# A nanobody against a bacterial CoA-binding protein

The target is a bacterial CoA-binding protein, or possibly one domain of it. The site is a surface of helices and adjoining loops, rich in alanine and dotted with charged side chains.

Target sequence: MRTIAVVGLSDRPDRESHIVAAYLQRHGYRIVPVNPAVREVLGERSYPDLAAIPPEVAIDVVDVFRKPEFIPAVVDDAIARGARAVWMQLGLAHNAAAEKARAAGLAVVMDRCIKVEHARWAAAHPHGQP

Starting nanobody: QVQLVESGGGLVQAGGSLRLSCAASGSTSDLYQMGWYRQAPGKERELVAAIIIALGSLYYADSVKGRFTISRDNAKNTVYLQMNSLKPEDTAVYYCAALNRITRTYYWGQGTQVTVSS

Co-folded model of the target and the binder:
């Protein structure tokens, strides 16, 4: 696991999506921003949607910071791009979209912050990642 | 380990139709997805349509919805792209693509040219 596409990644440093992406980048993950309103974030080119990410970029996790009404379309794109997992951030969930992703073989997390869960995992595994 | 062979490209007038075929051979039991990308000169390769093999679910790019139909012959590991109501902007090299379920890497065909004249 190496590459995280962050959907709804803001270029404003005080926004949760930016704080989480910066944390992941500091911890060795490749961040691929997905936001049509932004050209670059955290030194990485932003793409207008997941489908626009070059096919040679394998996407391990799609990390979602979008309102629930947009989640089904993001999940369809994640499935089409063969992502390994979809992560819906704190306060975000969509049960029907989650079921569709799981049926396609993707792991799904809802209503949790990937930064908090990574920090919790790291504290339990002080010698490195599993 | 997977070989993809496309056929069916060519020259067609705007409003016309073409059907592309892609036959997969080799170690095909581990495929997650088969589908089509296209690349016009000077542009990036874009995903056009795909089938998620285990589910049979379909994906289409917005630019082709309602005009293109992807299908799969389950017995033959062959996918088809029926392209109707073709427009000059559909002109591109069309690549068959297959995504390995385990490695999440693509196999690519050689590409077939589709040219739509106005």
């Amino acid at each position: 696991m190496r590459t995280i596409a962050v959907v709804g990644l803001s270029d404003r440093p005080d926004r949760e999506s930016h704080i989480v992406a910066a944390y992941l980048q500091r911890h060795g993950y490749r961040i691929v921003p997905v936001n049509p309103a932004v050209r670059e974030v955290l030194g990485e080119r932003s793409y207008p949607d997941l489908a626009a990410i070059p096919p040679e970029v394998a996407i391990d996790v799609v990390d979602v910071f979008r309102k629930p009404e947009f989640i089904p379309a993001v999940v369809d794109d994640a499935i089409a791009r063969g992502a390994r997992a979809v992560w819906m951030q704190l306060g975000l969930a969509h049960n029907a979209a989650a079921e569709k992703a799981r049926a396609a073989g993707l792991a799904v997390v809802m209503d949790r912050c990937i930064k908090v869960e990574h920090a919790r995992w790291a504290a339990a595994h002080p010698h490195g990642q599993p | 380990q997977v070989q993809l062979v496309e056929s069916g490209g060519g020259l067609v007038q705007a409003g016309g139709s073409l059907r592309l075929s892609c036959a997969a051979s080799g170690s095909t039991s581990d495929l997650y997805q088969m589908g089509w990308y296209r690349q016009a000169p000077g542009k990036e390769r874009e995903l056009v349509a795909a089938i998620i093999i285990a589910l049979g679910s379909l994906y289409y790019a917005d630019s082709v919805k309602g005009r293109f139909t992807i299908s799969r012959d389950n017995a033959k590991n062959t996918v088809y792209l029926q392209m109707n109501s073709l427009k000059p902007e559909d002109t591109a090299v069309y690549y068959c693509a297959a995504l390995n379920r385990i490695t999440r890497t693509y196999y690519w065909g050689q590409g077939t040219q589709v040219t739509v004249s106005s």

Numbering runs sequentially along each chain and follows no antibody scheme. All structures and binding effects here come from computation, and none from laboratory measurement. Each step changes the reference, meaning the best design so far, which is replaced only when a variant beats it.

## The loop around target Gly82

Step 1 changes tyrosine 32 to leucine in CDR1 and arginine 104 to phenylalanine in CDR3. Tyr32 hydrogen-bonds to target Ile79's backbone and rests on Gly82. Arg104 bonds to the backbone of target Gly82 and Ala83 and lies against Arg84, despite their shared charge. Does the variant hold on as well as before?

No, its predicted grip is far weaker, and no reliable pose emerges. Neither new side chain can donate a hydrogen bond, which may explain the loss.

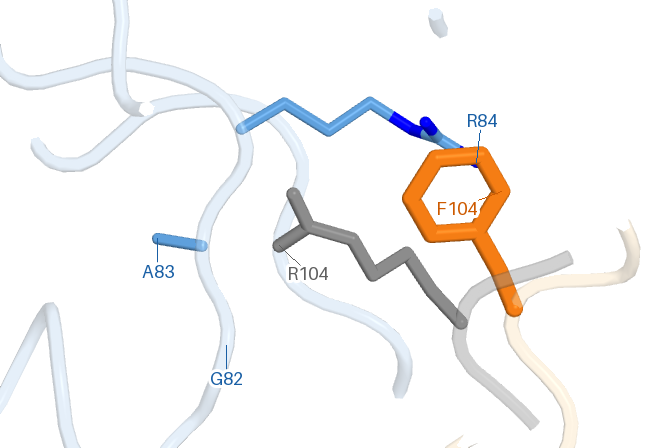
Arginine 104 to phenylalanine beside target Gly82, Ala83 and Arg84, with the old side chain gray, the new one orange and the target blue. Dashes in these pictures mark polar contacts in a single prediction; a bond that most other predictions lack is treated as absent in the text.

Step 2 changes isoleucine 52 to threonine in CDR2 and leucine 99 to phenylalanine in CDR3. Ile52 packs against target Ile79, while Leu99 grazes Arg81 and Gly82. How does the variant stack up against the reference?

It falls far behind in predicted binding, with no dependable placement. The ring may crowd the target, though the two changes cannot be separated.

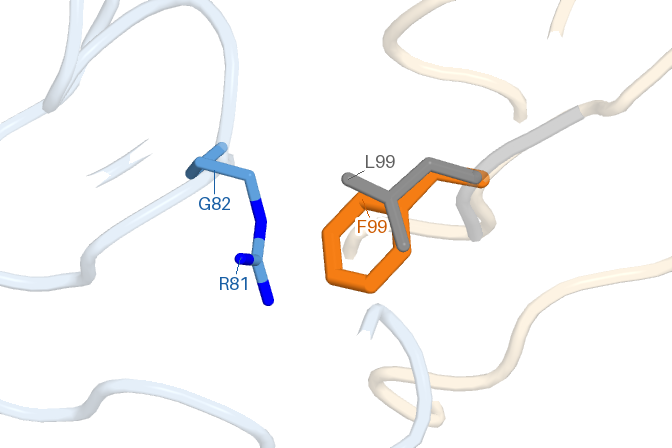
Leucine 99 to phenylalanine near target Arg81 and Gly82.

Step 3 changes tyrosine 32 to histidine, leucine 55 to proline and arginine 104 to phenylalanine. Tyr32 and Arg104 bond to the target's backbone, and Leu55, in CDR2, covers target Ala103 and Ala104. Does this weaken or strengthen binding?

Predicted binding weakens greatly, and the pose is uncertain. Arg104's bonds are again forfeited, and proline may also distort CDR2.

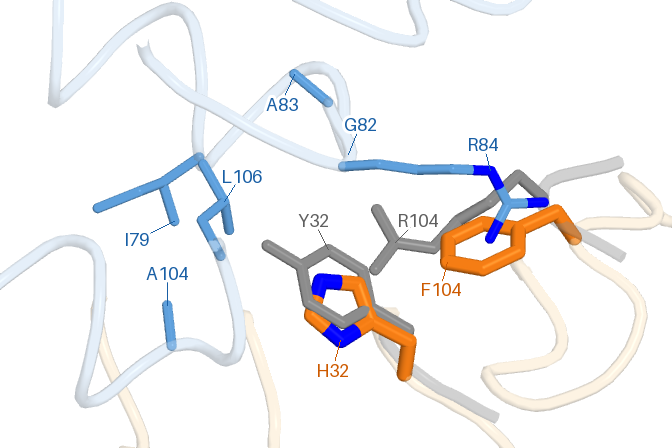
Arginine 104 to phenylalanine and tyrosine 32 to histidine around target Ile79, Gly82 and Arg84.

Step 4 changes tyrosine 59 to asparagine in CDR2 and tyrosine 106 to arginine in CDR3. These rings rest on target Ala80 and Pro55, respectively. Is the hold as good as before?

No, the modelled hold is much poorer and lacks a trustworthy pose. Alanine and proline offer nonpolar surfaces, which broad rings probably cover better.

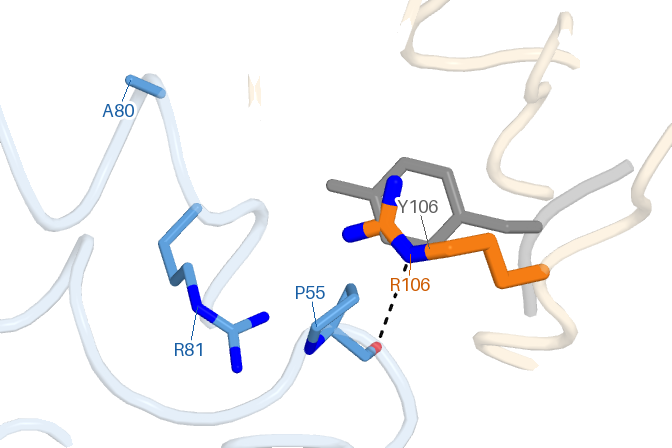
Tyrosine 106 to arginine near target Pro55, Ala80 and Arg81.

Step 5 changes leucine 99 to glutamate and arginine 104 to lysine. Leu99 brushes target Arg81 and Gly82, while Arg104 bonds to the Gly82 and Ala83 backbone. Where does this variant stand?

It trails far behind in predicted binding, without a convincing pose. Lysine keeps the charge but lacks arginine's flat, multi-donor tip, and glutamate may be costly to bury.

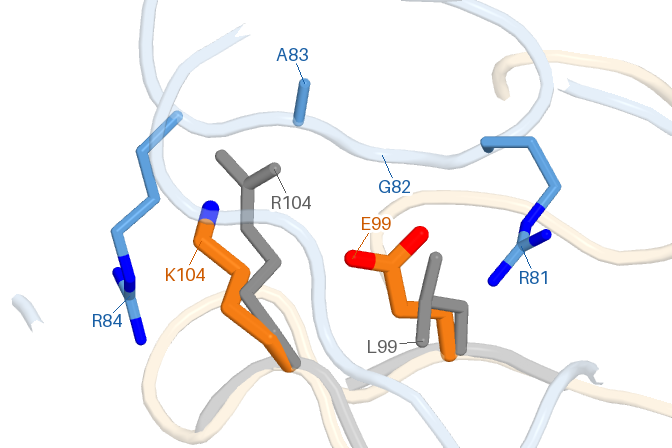
Arginine 104 to lysine and leucine 99 to glutamate along target Arg81 to Arg84.

## Around target Ala80 and Arg84

Step 6 changes glutamine 33 to asparagine, leucine 58 to threonine and isoleucine 102 to arginine. Gln33, in CDR1, bonds to target Ala80's backbone. Leu58, in CDR2, has no steady contact, and Ile102, in CDR3, bonds through its backbone to target Arg84. Is binding weakened or strengthened?

Predicted binding strengthens, and all three changes enter the reference. Asn33 keeps the Ala80 bond, Thr58 stays clear and Arg102 only grazes Arg84, while binder Tyr59 gains contact with target Asp77. The shorter amide may suit a close approach, but no single change can be credited.

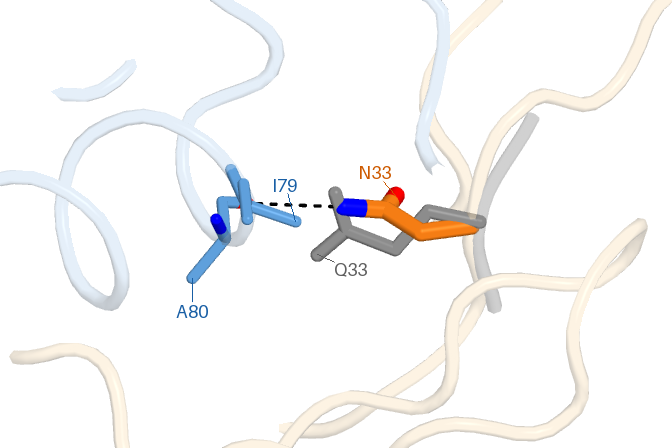
Glutamine 33 to asparagine beside target Ile79 and Ala80.

Step 7 changes leucine 55 to valine, arginine 104 to asparagine and tyrosine 106 to phenylalanine. Leu55 covers target Ala103 and Ala104, and Tyr106 covers Pro55. In this reference, Arg104 packs against target Ala58 and Arg84, bonds to Ile59's backbone and forms a salt bridge with Asp60. Does the variant hold on equally well?

No, it is predicted to hold less well. Val55 only skims the alanines, while Phe106 stays on Pro55. Asn104 touches Ala58 and bonds to Arg84, which binder Arg101 now also engages. Losing the Asp60 and Ile59 interactions plausibly contributes.

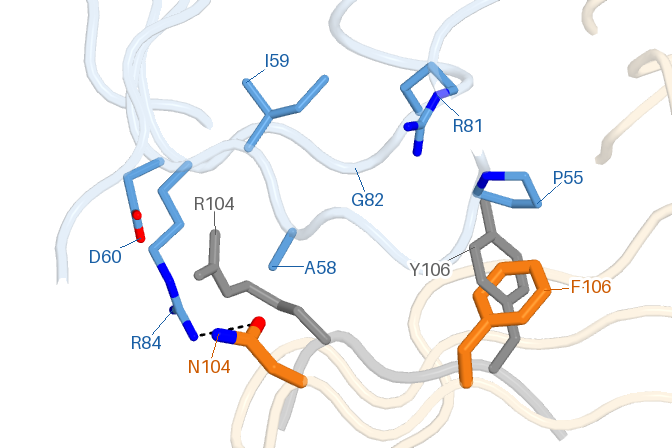
Arginine 104 to asparagine and tyrosine 106 to phenylalanine among target Pro55, Ala58, Asp60 and Arg84.

Step 8 changes tyrosine 32 to glutamate, isoleucine 52 to valine and tyrosine 106 to leucine. The old residues touch target Ile79 and Gly82, Ile79, and Pro55, respectively. How does the variant compare?

Its computed binding is far behind, with no settled pose. Two rings disappear, and glutamate probably fits poorly against nonpolar surface and backbone carbonyls.

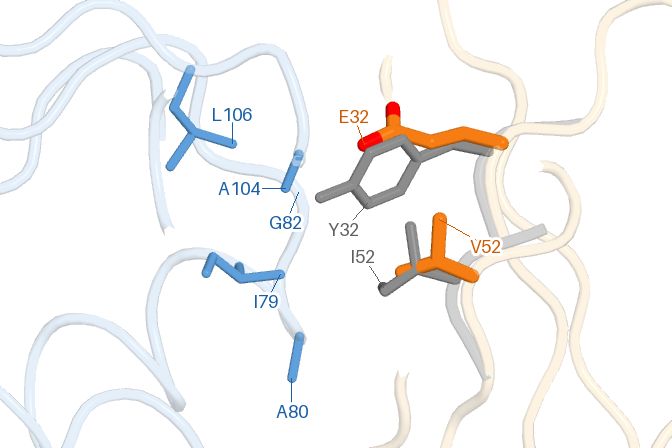
Tyrosine 32 to glutamate and isoleucine 52 to valine near target Ile79, Gly82 and Leu106.

Step 9 changes methionine 34 to leucine in CDR1 and glycine 56 to arginine in CDR2. Neither old residue steadily touches the target. Does binding weaken or strengthen?

Neither: predicted binding is about steady, so the reference stays. Both new residues remain out of contact, which probably explains the tie. Added packing of binder Tyr32, Arg45 and Leu47 on target Ile79, Pro55 and Ala80, respectively, brings no clear benefit.

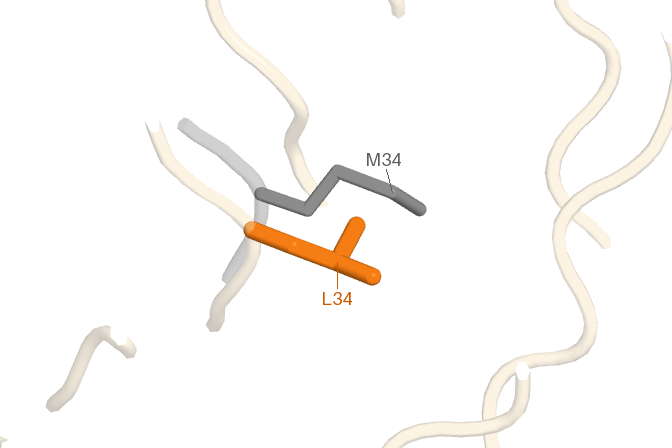
Methionine 34 to leucine, with no target residue near enough to draw.

## The patch at target Ile79

Step 10 changes tyrosine 32 to phenylalanine and isoleucine 52 to threonine. Tyr32 bonds to target Ile79's backbone and rests on Gly82, while Ile52 packs against Ile79. Does the variant keep its hold?

Yes, its predicted hold is even better, and it becomes the reference. Phe32 gives up the bond but packs on both Ile79 and Gly82, while Thr52 recedes. Binder Arg45 gains a salt bridge to target Glu56, and Arg102 a backbone bond to Arg84. Contacts with target Ala104 (from Leu55) and Asp77 (from Tyr59) lapse. A smaller neighbour may let the ring settle. Thr52 is tolerated here, casting suspicion on Phe99 in step 2.

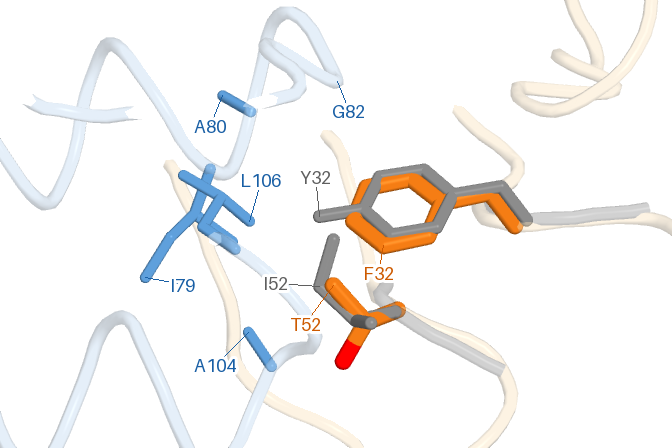
Tyrosine 32 to phenylalanine and isoleucine 52 to threonine around target Ile79 and Gly82.

Step 11 changes phenylalanine 32 to asparagine and arginine 101 to threonine. Phe32 covers target Ile79 and Gly82, whereas Arg101, in CDR3, has no steady partner. How does this measure up?

It lags far behind in predicted binding and has no reliable pose. A small amide probably cannot replace the ring's packing, though Arg101 could matter indirectly.

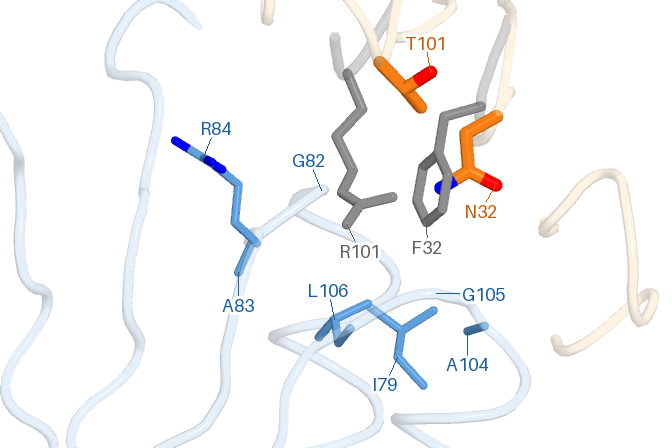
Phenylalanine 32 to asparagine and arginine 101 to threonine near target Ile79, Gly82 and Arg84.

Step 12 changes phenylalanine 32 to glutamine and tyrosine 59 to methionine. Phe32 lies on target Ile79 and Gly82, and Tyr59 on Ala51 and Ala80. Is the result weaker or stronger binding?

Much weaker binding is predicted. Gln32 bonds to Ile79's backbone but loses the packing, while Met59 keeps both alanines and adds target Asp77. The binder's Arg45 salt bridge and Arg102 backbone bond disappear. A hydrogen bond seems a poor substitute for the ring.

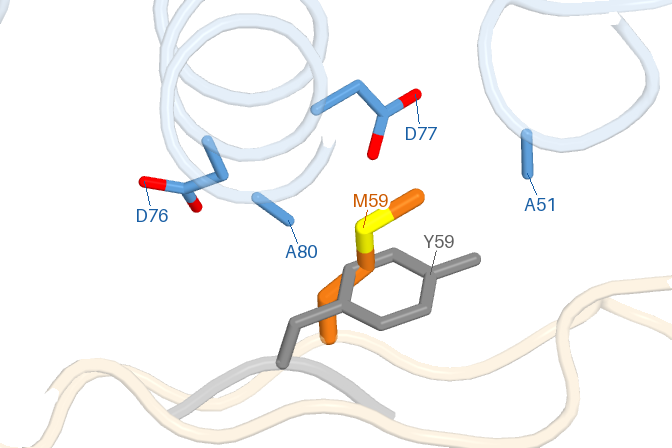
Tyrosine 59 to methionine near target Ala51, Asp77 and Ala80.

Step 13 changes leucine 99 to glutamine, arginine 101 to asparagine and arginine 104 to lysine. Leu99 grazes target Arg81 and Gly82, and Arg101 has no steady contact. Arg104 packs on target Ala58 and Arg84 and pairs with Asp60. Does the hold survive?

No, it is predicted to be far weaker, and the binder sits differently. Gln99 has no steady contact, Asn101 brushes target Val108, and Lys104 brushes Glu117. As in step 5, positive charge alone seems insufficient at binder position 104.

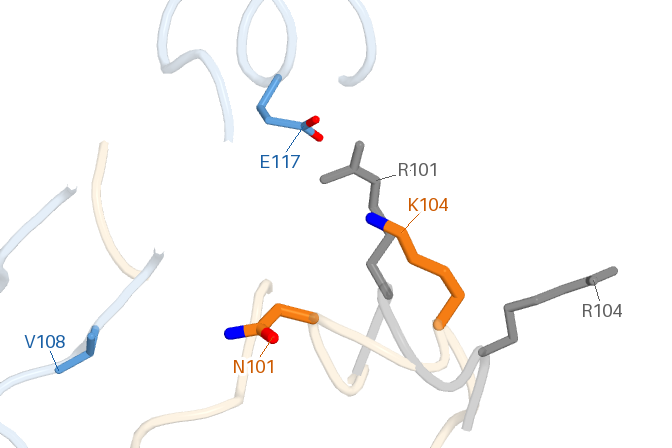
Arginine 104 to lysine and arginine 101 to asparagine near target Val108 and Glu117.

Step 14 changes asparagine 33 to glycine and tyrosine 59 to leucine. Asn33 bonds to target Ala80's backbone, and Tyr59 covers Ala51 and Ala80. Where does the variant rank?

It ranks far behind in modelled binding, with no credible placement. Glycine removes the amide and leucine offers less surface, so both contacts with Ala80 may suffer.

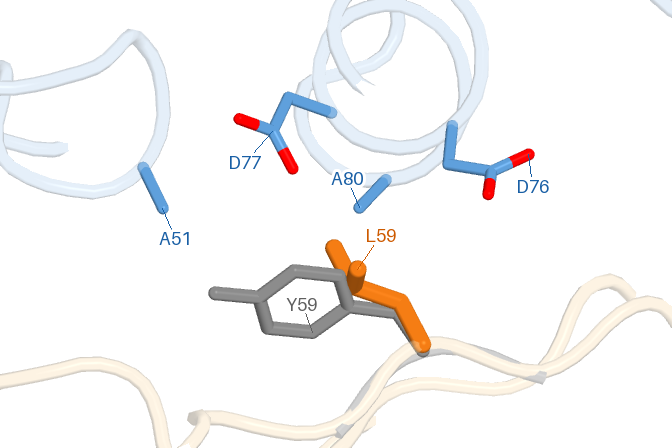
Tyrosine 59 to leucine near target Ala51, Asp77 and Ala80.

## Target Arg81 and its neighbours

Step 15 changes leucine 55 to serine and leucine 99 to isoleucine. Leu55 rests on target Ala103, and Leu99 skims Arg81 and Gly82. Does this weaken or strengthen binding?

It strengthens predicted binding, and both changes are carried forward. Ser55 still touches Ala103, and Ile99 packs against Arg81. Binder Tyr106 gains a hydrogen bond to Arg81, and Phe32 reaches target Leu106. Isoleucine's branching may suit the nonpolar stem of Arg81, though serine could share the credit.

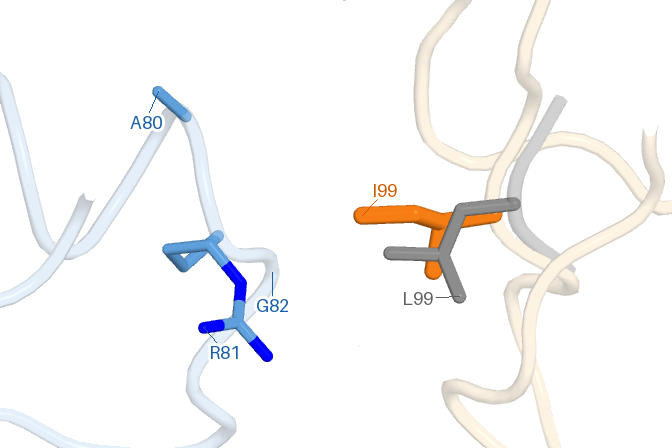
Leucine 99 to isoleucine beside target Ala80, Arg81 and Gly82.

Step 16 changes tyrosine 59 to lysine, arginine 104 to glutamate and tyrosine 106 to histidine. Tyr59 covers target Ala80, and Tyr106 touches Pro55 and bonds to Arg81. Arg104 here bonds to the Gly82 and Ala83 backbone, beside Arg84. Does the variant hold on as well?

No, its expected hold is far poorer, with no dependable pose. Glutamate might attract Arg84 but cannot donate to backbone carbonyls, and two tyrosine contacts are altered besides.

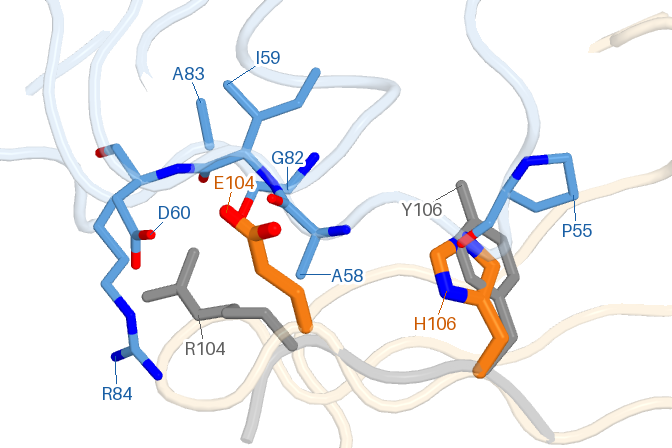
Arginine 104 to glutamate and tyrosine 106 to histidine near target Pro55, Gly82 and Arg84.

Step 17 changes alanine 54 to arginine in CDR2, plus threonine 103 to glycine and arginine 104 to proline in CDR3. Ala54 grazes target Ala103 and Ala104, Thr103 grazes Arg84, and Arg104 bonds to Gly82 and Ala83. How does this stack up?

It is far behind in predicted binding, and its pose is unresolved. Proline removes the hydrogen-bond donors and, together with glycine, may reshape CDR3.

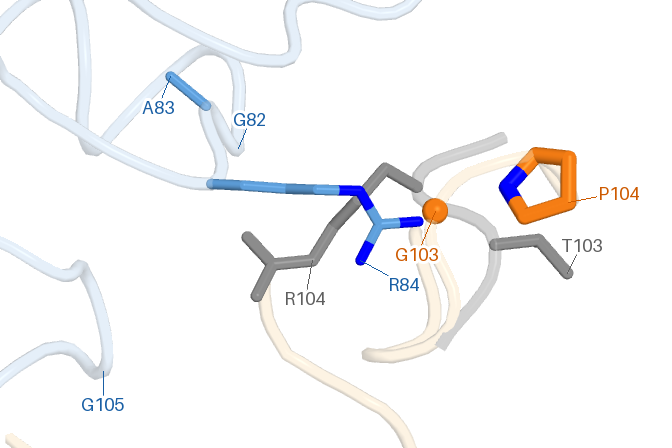
Arginine 104 to proline and threonine 103 to glycine near target Gly82, Ala83 and Arg84.

Step 18 changes phenylalanine 32 to tyrosine and threonine 52 to isoleucine. Phe32 packs on target Ile79, Gly82 and Leu106, while Thr52 skims Ile79 and Ala104. Does binding weaken or strengthen?

Predicted binding weakens. Tyr32 regains its backbone bond but stops packing on Ile79 and Leu106. Ile52 packs on Ile79 and Ala104, and binder Tyr59 reaches target Asp77, but binder Arg104 loses its Ala83 bond. This reversal of step 10 supports Phe32 and Thr52 as a pair, without separating them.

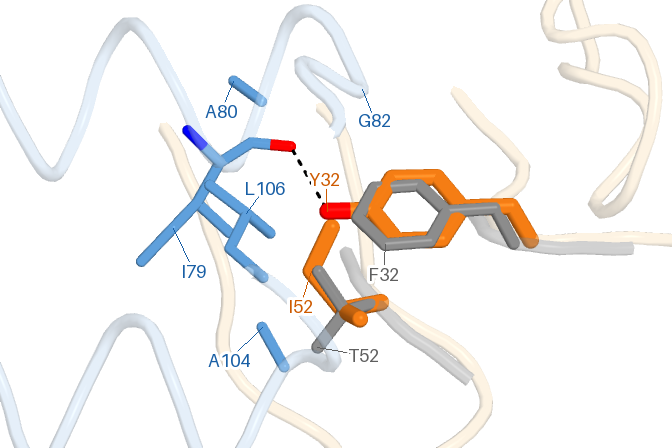
Phenylalanine 32 to tyrosine and threonine 52 to isoleucine around target Ile79, Gly82 and Leu106.

## The whole interface

The best design comes from step 15 and carries the changes of steps 6, 10 and 15. Its predicted binding is far better than the start's, and its interface is modelled with confidence.

Its sequence: QVQLVESGGGLVQAGGSLRLSCAASGSTSDLFNMGWYRQAPGKERELVAAITIASGSTYYADSVKGRFTISRDNAKNTVYLQMNSLKPEDTAVYYCAAINRRTRTYYWGQGTQVTVSS

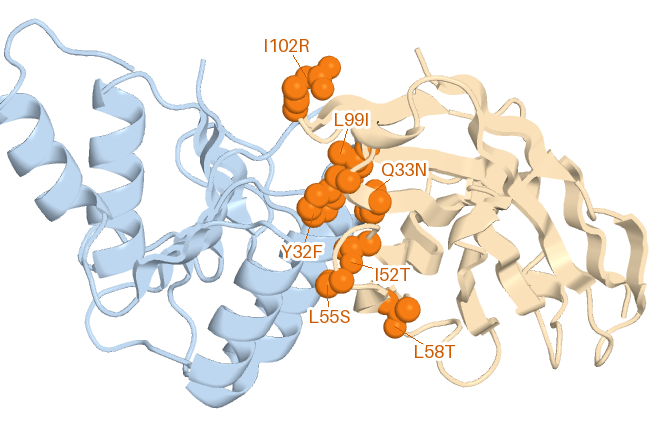
The final complex, with the target pale blue, the binder pale orange and side chains that differ from the start as orange spheres.

The predictions favor a binder that covers target Ile79 to Arg84 with nonpolar packing and backbone hydrogen bonds. Because changes came in groups, individual preferences remain inferences.

On the binder, they favor a nonpolar ring at 32, paired with small Thr52, over target Ile79, Gly82 and Leu106. The amide of Asn33 and the ring of Tyr59 suit target Ala80, while branched Ile99 and the hydroxyl of Tyr106 suit Arg81. Arg104 offers a long reach and several donors, although its modelled partners vary. Serine suffices at 55.

The framework also contributes. Binder Tyr37 and Trp108 join Tyr106 on target Pro55, binder Glu44 pairs with target Arg45, and binder Arg45 pairs with target Glu56.

The predictions disfavor replacing binder Arg104, even with lysine, giving up the rings at 32, 59 or 106, and placing bulky or polar side chains at 99.